# Reading a minibinder's interface with a KilA-N domain

The surface this binder covers is a largely helical face of a bacterial KilA-N DNA-binding domain-containing protein, where nonpolar and aromatic side chains lie among charged ones. The binder has 65 residues and lays two helices across it. Everything said here about structure and binding comes from computational prediction, not measurement.

Target sequence: MEWIKNKDEMMIVNQEFLASRIYTIRGQKVMIDFELAEIYGYETKRFNEQVKNNIEKFDDDFRFQLTKDEWEFLRSKFSTSKPEAGSGGRRYLPFAFTEQGIYMLMTVLKGELAVKQSKALIWTF

Starting binder: SLTPEEWREFDRLKEKLLAAEAESRKRSKEARSGDPDAIRRARAAKANLKRAFREMRAFLMRLPN

Here is the predicted structure of the unmutated complex.
Amino acid sequence: MEWIKNKDEMMIVNQEFLASRIYTIRGQKVMIDFELAEIYGYETKRFNEQVKNNIEKFDDDFRFQLTKDEWEFLRSKFSTSKPEAGSGGRRYLPFAFTEQGIYMLMTVLKGELAVKQSKALIWTF
Amino acid sequence: SLTPEEWREFDRLKEKLLAAEAESRKRSKEARSGDPDAIRRARAAKANLKRAFREMRAFLMRLPN
């Protein structure tokens, strides 16, 4: 499966790519906000703004902020230099989204890319 | 691409999810009182939200790759 190079085209992701971005935190499978943003074709800041504008729909069952220790642990598992801490704004700790949180993202994000990528994510979880 | 029929079903399921989530949130707030009827309603609302998640999942899995 190949990546779609044009940002206006839907990104094709394979299951291995998605599975490598699913982590276990607090006994739950989650994906991290800046990786979800990339998958949906959003800048992290814009992605987090969409969620923030709908924050009442995202309790801790759906989305939670990582603690510093949780984030440091995840950074230690990357095979190369870690991504910059605090993606999507100033030095904030990233948010983790559960499978249920991904369903709620489908009600917030727009367009055919949101549907196709949500299907791929849900299949992988 | 989704057909017009698939878009309509997706939109219906999104509306169902939104309604179920809003109801679950409302009933959970009411259940903070400890009233047994409020607790039963909150549990029912949470079960309904889980059903809405499962329906959406089933729909997505039926879509062509």

Each mutant is made from, and compared with, the working design, meaning the best binder so far. Replacements are always in the binder.

## 1. Positions 17 and 60

Would the binder be predicted to bind better or worse after changing leucine 17 to tyrosine and leucine 60 to lysine?

Prediction: Much worse. Leu17 only grazes the target, but Leu60 rests against target Met106 and Lys119. A lysine there could bring like charges together, although the mutant has no reliable pose and either replacement may be responsible.

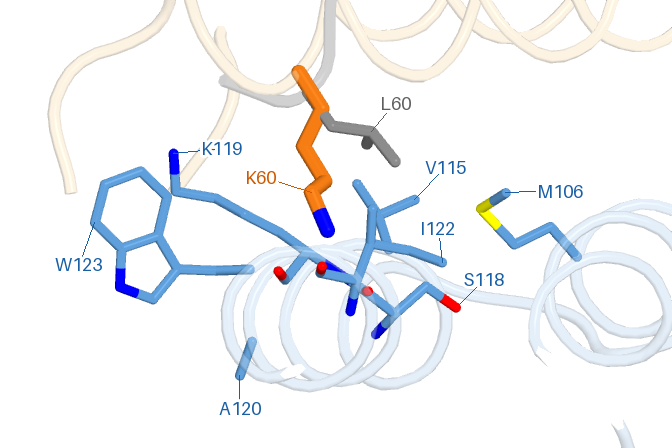
Leucine 60 to lysine, overlaid on the earlier pose near target Met106 and Lys119, with the old side chain gray, the new one orange and target residues blue. Each close-up shows one of several predicted models, with close polar atoms joined by dashes; some don't hold up in repeat predictions, and the text doesn't count them.

## 2. Position 57

If the binder carried arginine 57 to valine, would its modelled binding get stronger?

Prediction: No, it would weaken sharply. Arg57, on the second helix, lies against target Tyr103 and Ile122. Short, branched valine probably cannot span them, and the mutant cannot be placed with confidence.

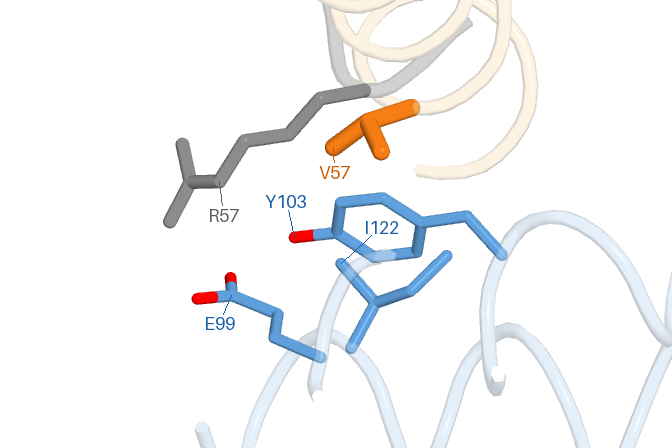
Arginine 57 to valine, with target Glu99, Tyr103 and Ile122.

## 3. Position 63

Which tag fits the leucine 63 to glutamate mutant: better, worse or tie?

Prediction: Worse, by a wide margin. In the binder's tail, the Leu63 backbone hydrogen-bonds to target Lys119, whereas Glu63 makes no lasting contact. Binder Ser1 also loses its backbone bond to target Glu112. The side chain may help position the tail.

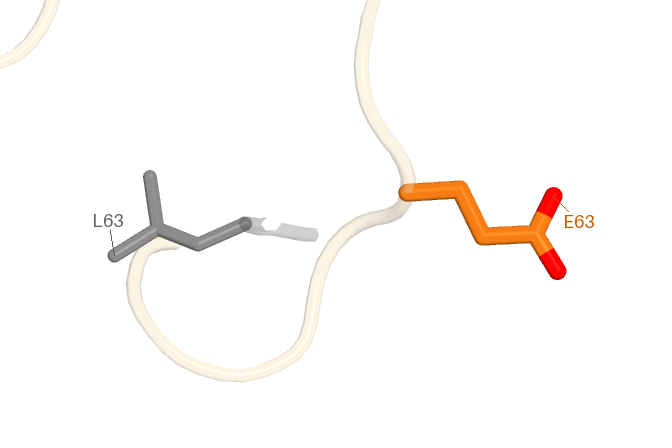
Leucine 63 to glutamate, with the old binder overlaid on the new pose and no target residue near enough to draw.

## 4. Positions 18 and 49

Does changing leucine 18 to phenylalanine and leucine 49 to glutamine improve predicted recognition of the target?

Prediction: No, recognition worsens greatly. Leu18 sits against target Lys57 and Thr107, while Leu49 brushes target Phe62. The ring may crowd its site, or glutamine may disturb nonpolar packing, but no dependable pose emerges to tell.

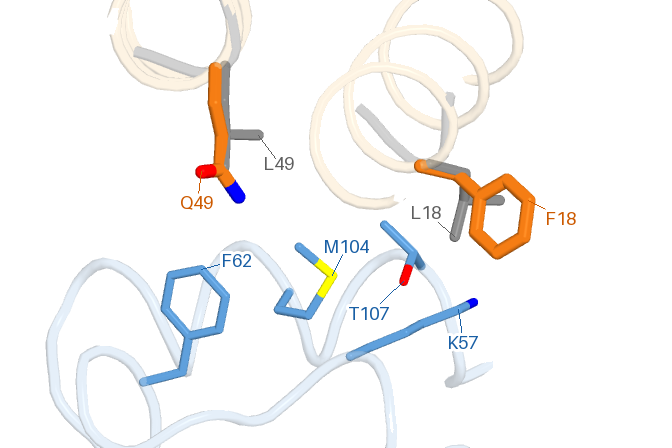
Leucine 18 to phenylalanine and leucine 49 to glutamine, with target Lys57, Phe62, Met104 and Thr107.

## 5. Positions 18 and 21

Is modelled binding better or worse after leucine 18 to isoleucine and glutamate 21 to leucine?

Prediction: Neither, it should be similar. Ile18 still touches target Lys57 and Thr107, and Leu21 takes over glutamate's packing against target Lys57, Phe62 and Met104. A negative charge at 21 seems dispensable. The working design is unchanged.

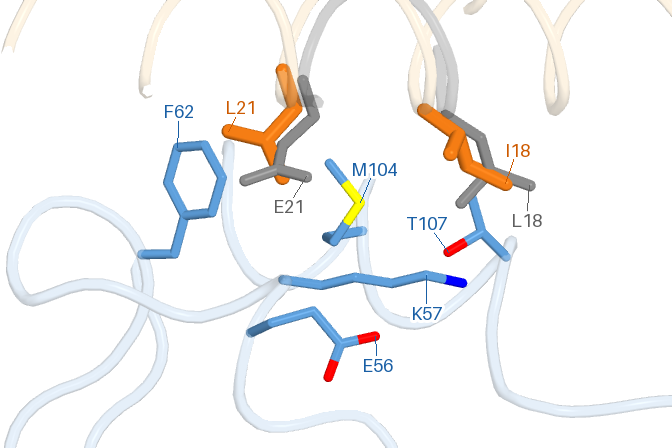
Leucine 18 to isoleucine and glutamate 21 to leucine, with target Lys57, Phe62, Met104 and Thr107.

## 6. Position 2

With leucine 2 to asparagine, would binding be expected to strengthen?

Prediction: No, it would weaken instead. Leu2, in the opening loop, covers target Val115, which polar asparagine scarcely reaches. Binder Ser1 also loses its hydrogen bonds to target Glu112. Gains elsewhere, including a salt bridge from binder Arg57 to target Glu99, apparently do not compensate.

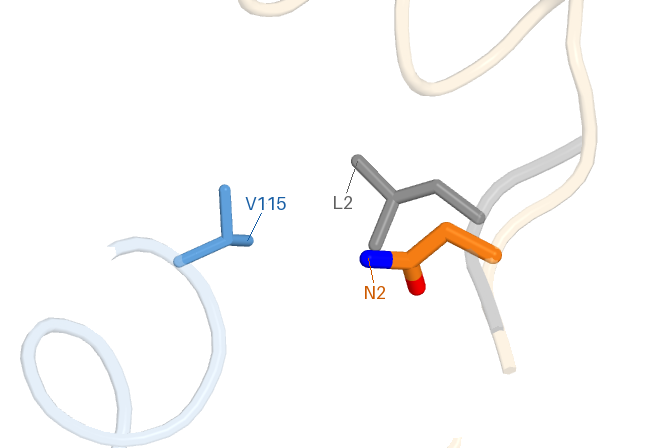
Leucine 2 to asparagine, with target Val115.

## 7. Position 57

Better, worse or tie: where does arginine 57 to asparagine fall?

Prediction: Worse. Asparagine touches and hydrogen-bonds to target Tyr103 but gives up arginine's contact with target Ile122. The polar bond may explain why the setback is milder than with valine.

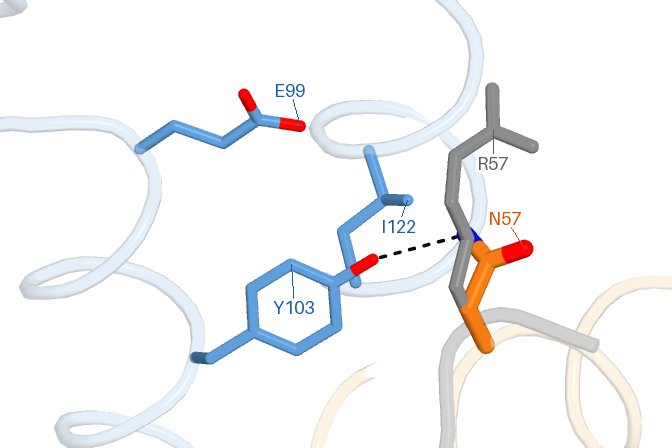
Arginine 57 to asparagine, with target Glu99, Tyr103 and Ile122.

## 8. Positions 60 and 61

Do leucine 60 to alanine and methionine 61 to isoleucine confer improved recognition in the model?

Prediction: No, recognition is far poorer. At the end of the second helix, Leu60 meets target Met106 and Lys119, and Met61 meets target Trp123. Both replacements shorten nonpolar side chains, plausibly loosening this end, though the mutant's placement is too uncertain to confirm it.

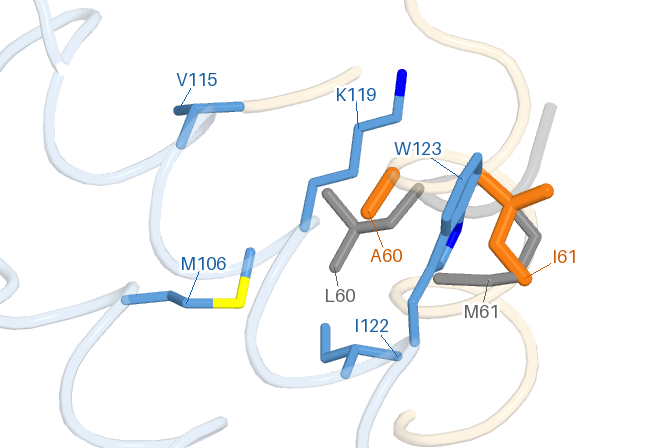
Leucine 60 to alanine and methionine 61 to isoleucine, with target Met106, Lys119 and Trp123.

## 9. Position 14

Would lysine 14 to glutamine make predicted binding better or worse?

Prediction: Much worse. Lys14, on the first helix, only skims target Met106 and Thr107, yet the mutant finds no trustworthy pose. Such light contact does not explain the loss.

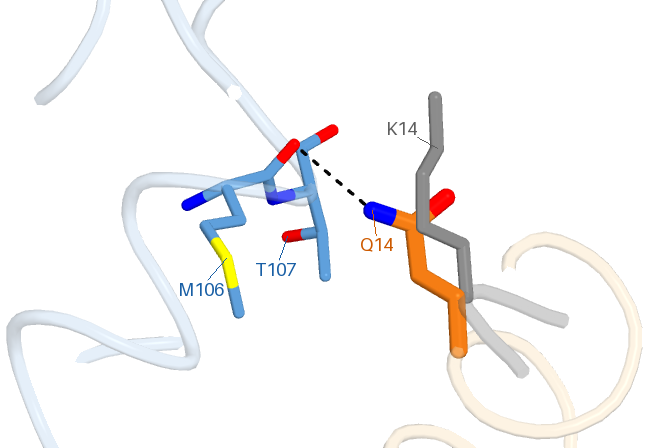
Lysine 14 to glutamine, with target Met106 and Thr107.

## 10. Position 21

If the binder carried glutamate 21 to histidine, would its computed binding get stronger?

Prediction: Yes, it would get stronger. Histidine keeps the packing against target Lys57, Phe62 and Met104 and adds a hydrogen bond to target Asp59, although binder Ser1 loses its backbone bond to target Glu112. A ring that can both pack and donate a hydrogen bond seems to suit this mixed patch. His21 joins the working design.

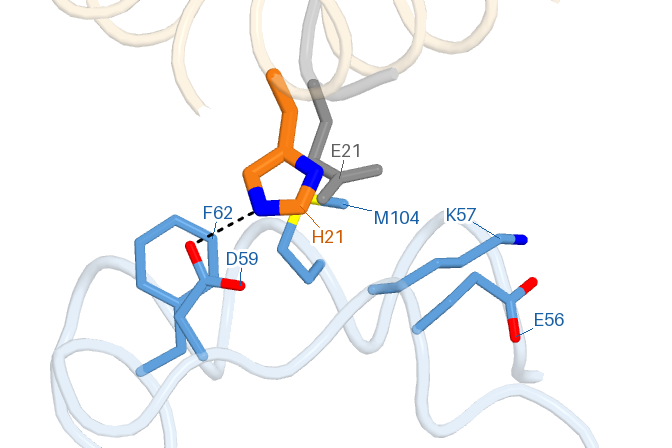
Glutamate 21 to histidine, with target Lys57, Asp59, Phe62 and Met104.

## 11. Positions 10 and 53

Which tag belongs on phenylalanine 10 to tyrosine plus phenylalanine 53 to leucine: better, worse or tie?

Prediction: Better. Tyr10 keeps target Met106 and Val115 as partners, and Leu53 keeps target Gln100 and Tyr103. Binder Leu17 now reaches target Tyr103, and the binder's Leu60 backbone bonds to target Lys119. The helices may settle more closely, but neither replacement can be credited alone. Both carry forward.

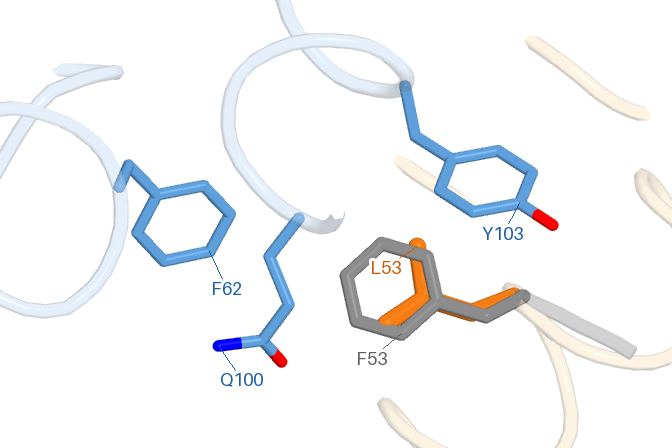
Phenylalanine 53 to leucine, with target Phe62, Gln100 and Tyr103.

## 12. Positions 57 and 63

Does predicted recognition improve with arginine 57 to tyrosine and leucine 63 to glutamine?

Prediction: No, it worsens markedly. In the working design, Arg57 now forms a salt bridge with target Glu99, bonds to the target's Ile122 backbone and lies against Tyr103 and Ile122. Tyrosine keeps only the Ile122 packing. Gln63 touches target Lys119, but the backbone bonds to it from binder positions 60 and 63 disappear. Either replacement could be costly.

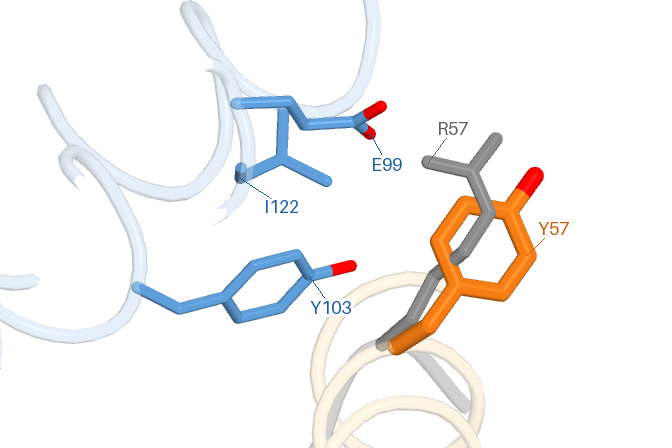
Arginine 57 to tyrosine, with target Glu99, Tyr103 and Ile122.

## 13. Position 57

Would the binder be expected to bind better or worse after arginine 57 to leucine?

Prediction: Far worse. Leucine still nestles against target Tyr103 and Ile122 but cannot supply the salt bridge or hydrogen bond. Binder His21 also loses its bond to target Asp59. Packing alone appears insufficient, which points to arginine's charged tip.

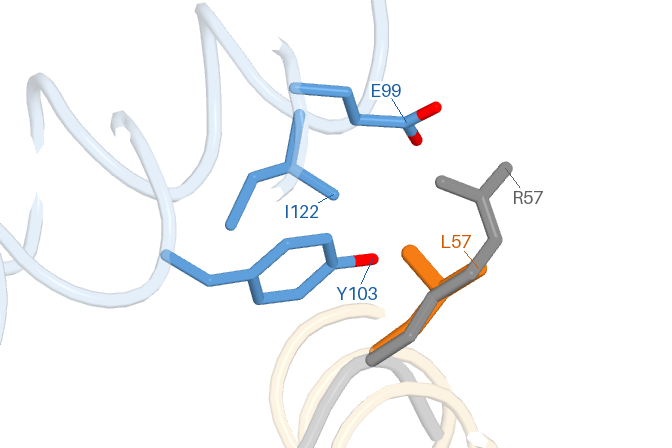
Arginine 57 to leucine, with target Glu99, Tyr103 and Ile122.

## 14. Positions 10 and 21

Would tyrosine 10 to phenylalanine, together with histidine 21 to methionine, strengthen modelled binding?

Prediction: No, it would weaken considerably. Phe10 keeps target Val115 but leaves Met106. Met21 keeps target Phe62 and Met104 but loses Lys57 and the Asp59 bond. Binder Leu17, Met56 and Arg57 also slip off target Tyr103, suggesting a wider shift that cannot be assigned to one replacement.

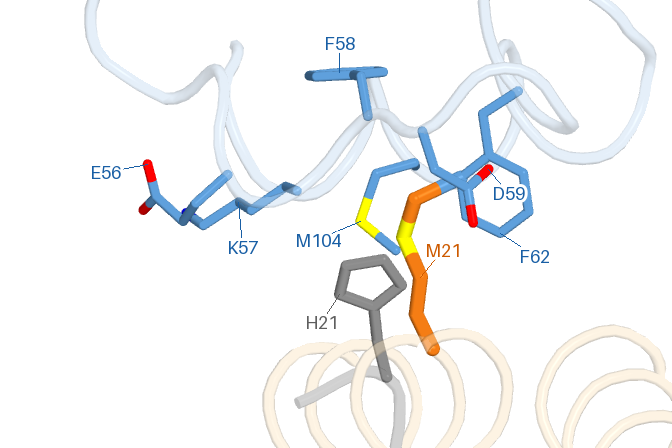
Histidine 21 to methionine, with target Lys57, Asp59, Phe62 and Met104.

## 15. Positions 53 and 55

Is leucine 53 to methionine with glutamate 55 to glutamine tagged better, worse or tie?

Prediction: Better. Like leucine, flexible Met53 lies against target Gln100 and Tyr103, while position 55 has no stable target contact before or after. Binder Trp7 gains target Gly111, and binder Leu17 moves from target Tyr103 to Thr107. Binder Tyr10 loses target Met106, and binder His21 loses target Asp59. These exchanges do not clearly explain the gain. Both replacements enter the working design.

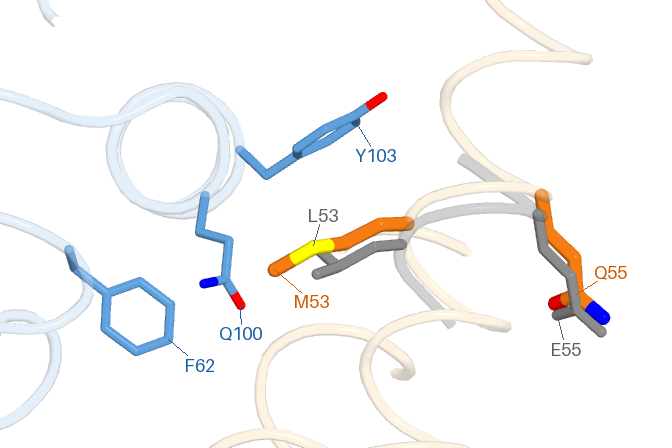
Leucine 53 to methionine and glutamate 55 to glutamine, with target Phe62, Gln100 and Tyr103.

## 16. Positions 18 and 21

Do leucine 18 to glutamate and histidine 21 to methionine improve computed recognition?

Prediction: No, recognition falls steeply. Glu18 forms a salt bridge with target Lys57 but loses Thr107. Met21 gains target Tyr103 but gives up histidine's packing on target Lys57 and its current bond to that residue's backbone. The new charge pair apparently cannot offset these losses.

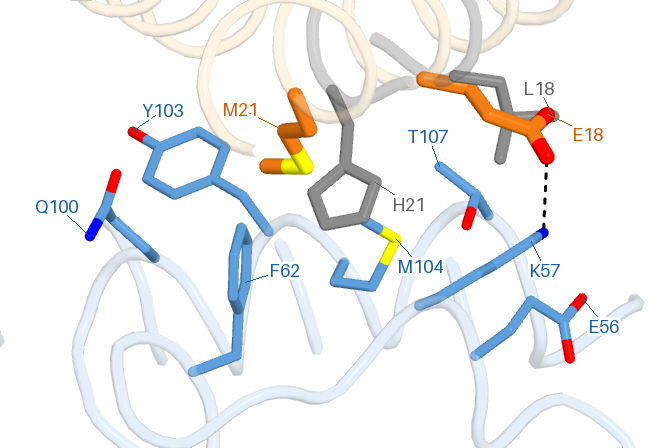
Leucine 18 to glutamate and histidine 21 to methionine, with target Lys57, Phe62, Tyr103 and Thr107.

## 17. Positions 2 and 25

After leucine 2 to alanine and arginine 25 to phenylalanine, is predicted binding better or worse?

Prediction: Much worse. Small Ala2 no longer covers target Val115. Arg25 lies against target Glu56, whereas Phe25 only brushes Glu56 and Asp59, acidic neighbours that probably suit a positive side chain better. Both ends of the first helix lose contact, so the blame may be shared.

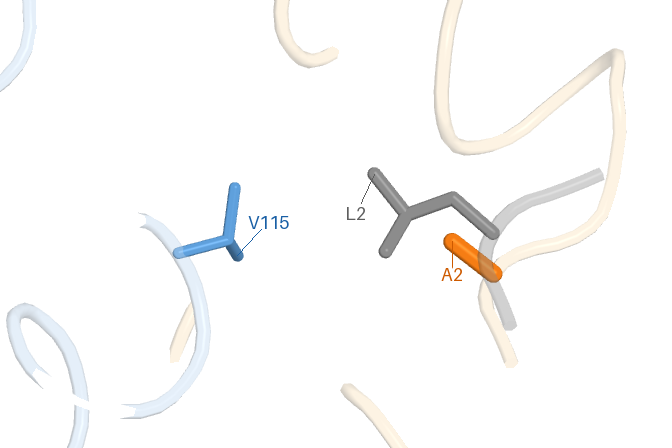
Leucine 2 to alanine, with target Val115.

## 18. Positions 2 and 49

If the binder carried leucine 2 to methionine and leucine 49 to tyrosine, would modelled binding get stronger?

Prediction: No, it would stay about the same. Nonpolar Met2 still covers target Val115. Where Leu49 makes only glancing contact, tyrosine presses against target Phe62, Gln100 and Met104 and bonds to the Gln100 and Met104 backbones. Losses between binder Trp7 and target Gly111, and binder Leu17 and target Thr107, may offset this. Neither replacement is kept.

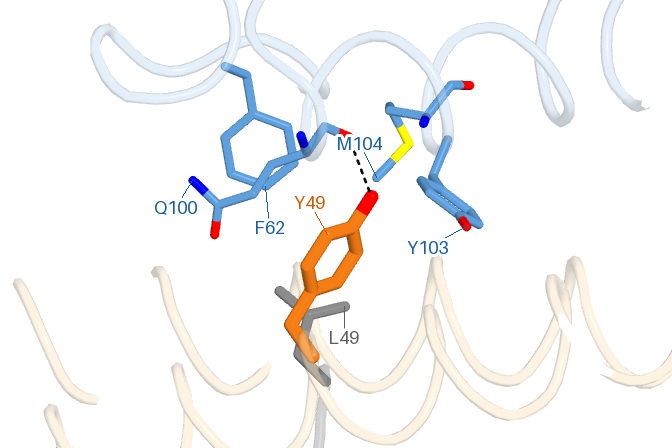
Leucine 49 to tyrosine, with target Phe62, Gln100, Tyr103 and Met104.

## 19. Positions 17 and 18

Which tag fits leucine 17 to tryptophan with leucine 18 to serine: better, worse or tie?

Prediction: Worse, and substantially so. Trp17 reaches target Phe62, Tyr103 and Met104 and bonds to the Tyr103 backbone, while Ser18 scarcely meets target Lys57. Both leave target Thr107, and binder Leu60 stops packing against target Lys119. The bulky ring may displace the binder, or serine may leave a gap.

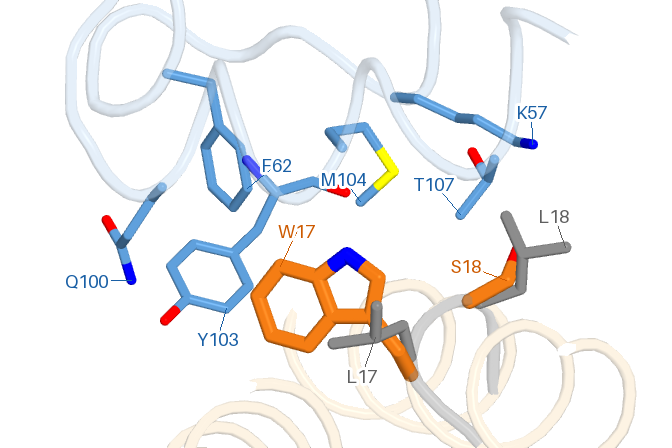
Leucine 17 to tryptophan and leucine 18 to serine, with target Lys57, Phe62, Tyr103, Met104 and Thr107.

## The resulting design

The best design is mutant 15, which carries phenylalanine 10 to tyrosine, glutamate 21 to histidine, phenylalanine 53 to methionine and glutamate 55 to glutamine. Its predicted binding is far better than the starting binder's, and its interface is modelled with confidence.

Final binder: SLTPEEWREYDRLKEKLLAAHAESRKRSKEARSGDPDAIRRARAAKANLKRAMRQMRAFLMRLPN

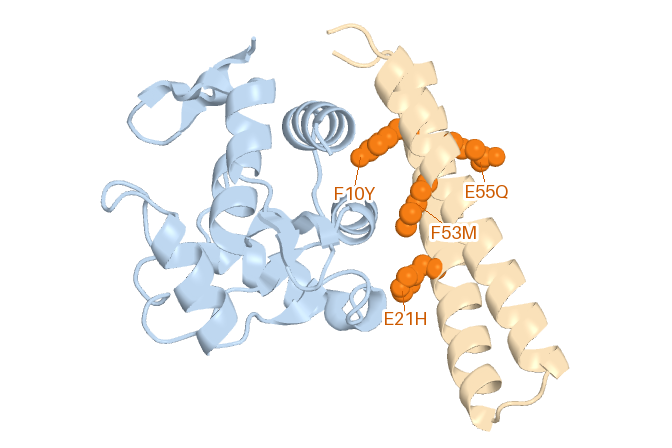
The whole final complex, with the target pale blue, the binder pale orange and side chains that differ from the start shown as orange spheres.

## What this target wants from a binder

At the binder's beginning, the predictions favor a sizeable nonpolar residue, leucine or methionine, at position 2, joining Trp7 and an aromatic residue at 10 around target Val115. Along the first helix, they favor keeping Lys14 and Leu17 beside target Thr107, with leucine or isoleucine at 18. Histidine is preferred at 21, where it can pack and hydrogen-bond in the target's Lys57, Phe62 and Met104 patch. Arg25 remains beside target Glu56.

On the second helix, they favor methionine at 53 against target Gln100 and Tyr103, though it arrives together with Gln55. Arginine at 57, spanning target Tyr103 and Ile122, outperforms every alternative tried. Binder Met56, Leu60 and Met61 provide nonpolar cover for target Met106, Lys119 and Trp123, while Leu63 supplies a backbone bond to target Lys119.

The predictions argue against replacing binder Arg57 or Lys14, putting asparagine at 2, or putting glutamate at 63. Less certainly, because the evidence comes from paired replacements, they disfavor large rings at 17 or 18, polar residues at 18, methionine at 21, and lysine or alanine at 60. An added salt bridge or hydrogen bond does not by itself improve predicted binding, and it seems most useful when the surrounding packing survives.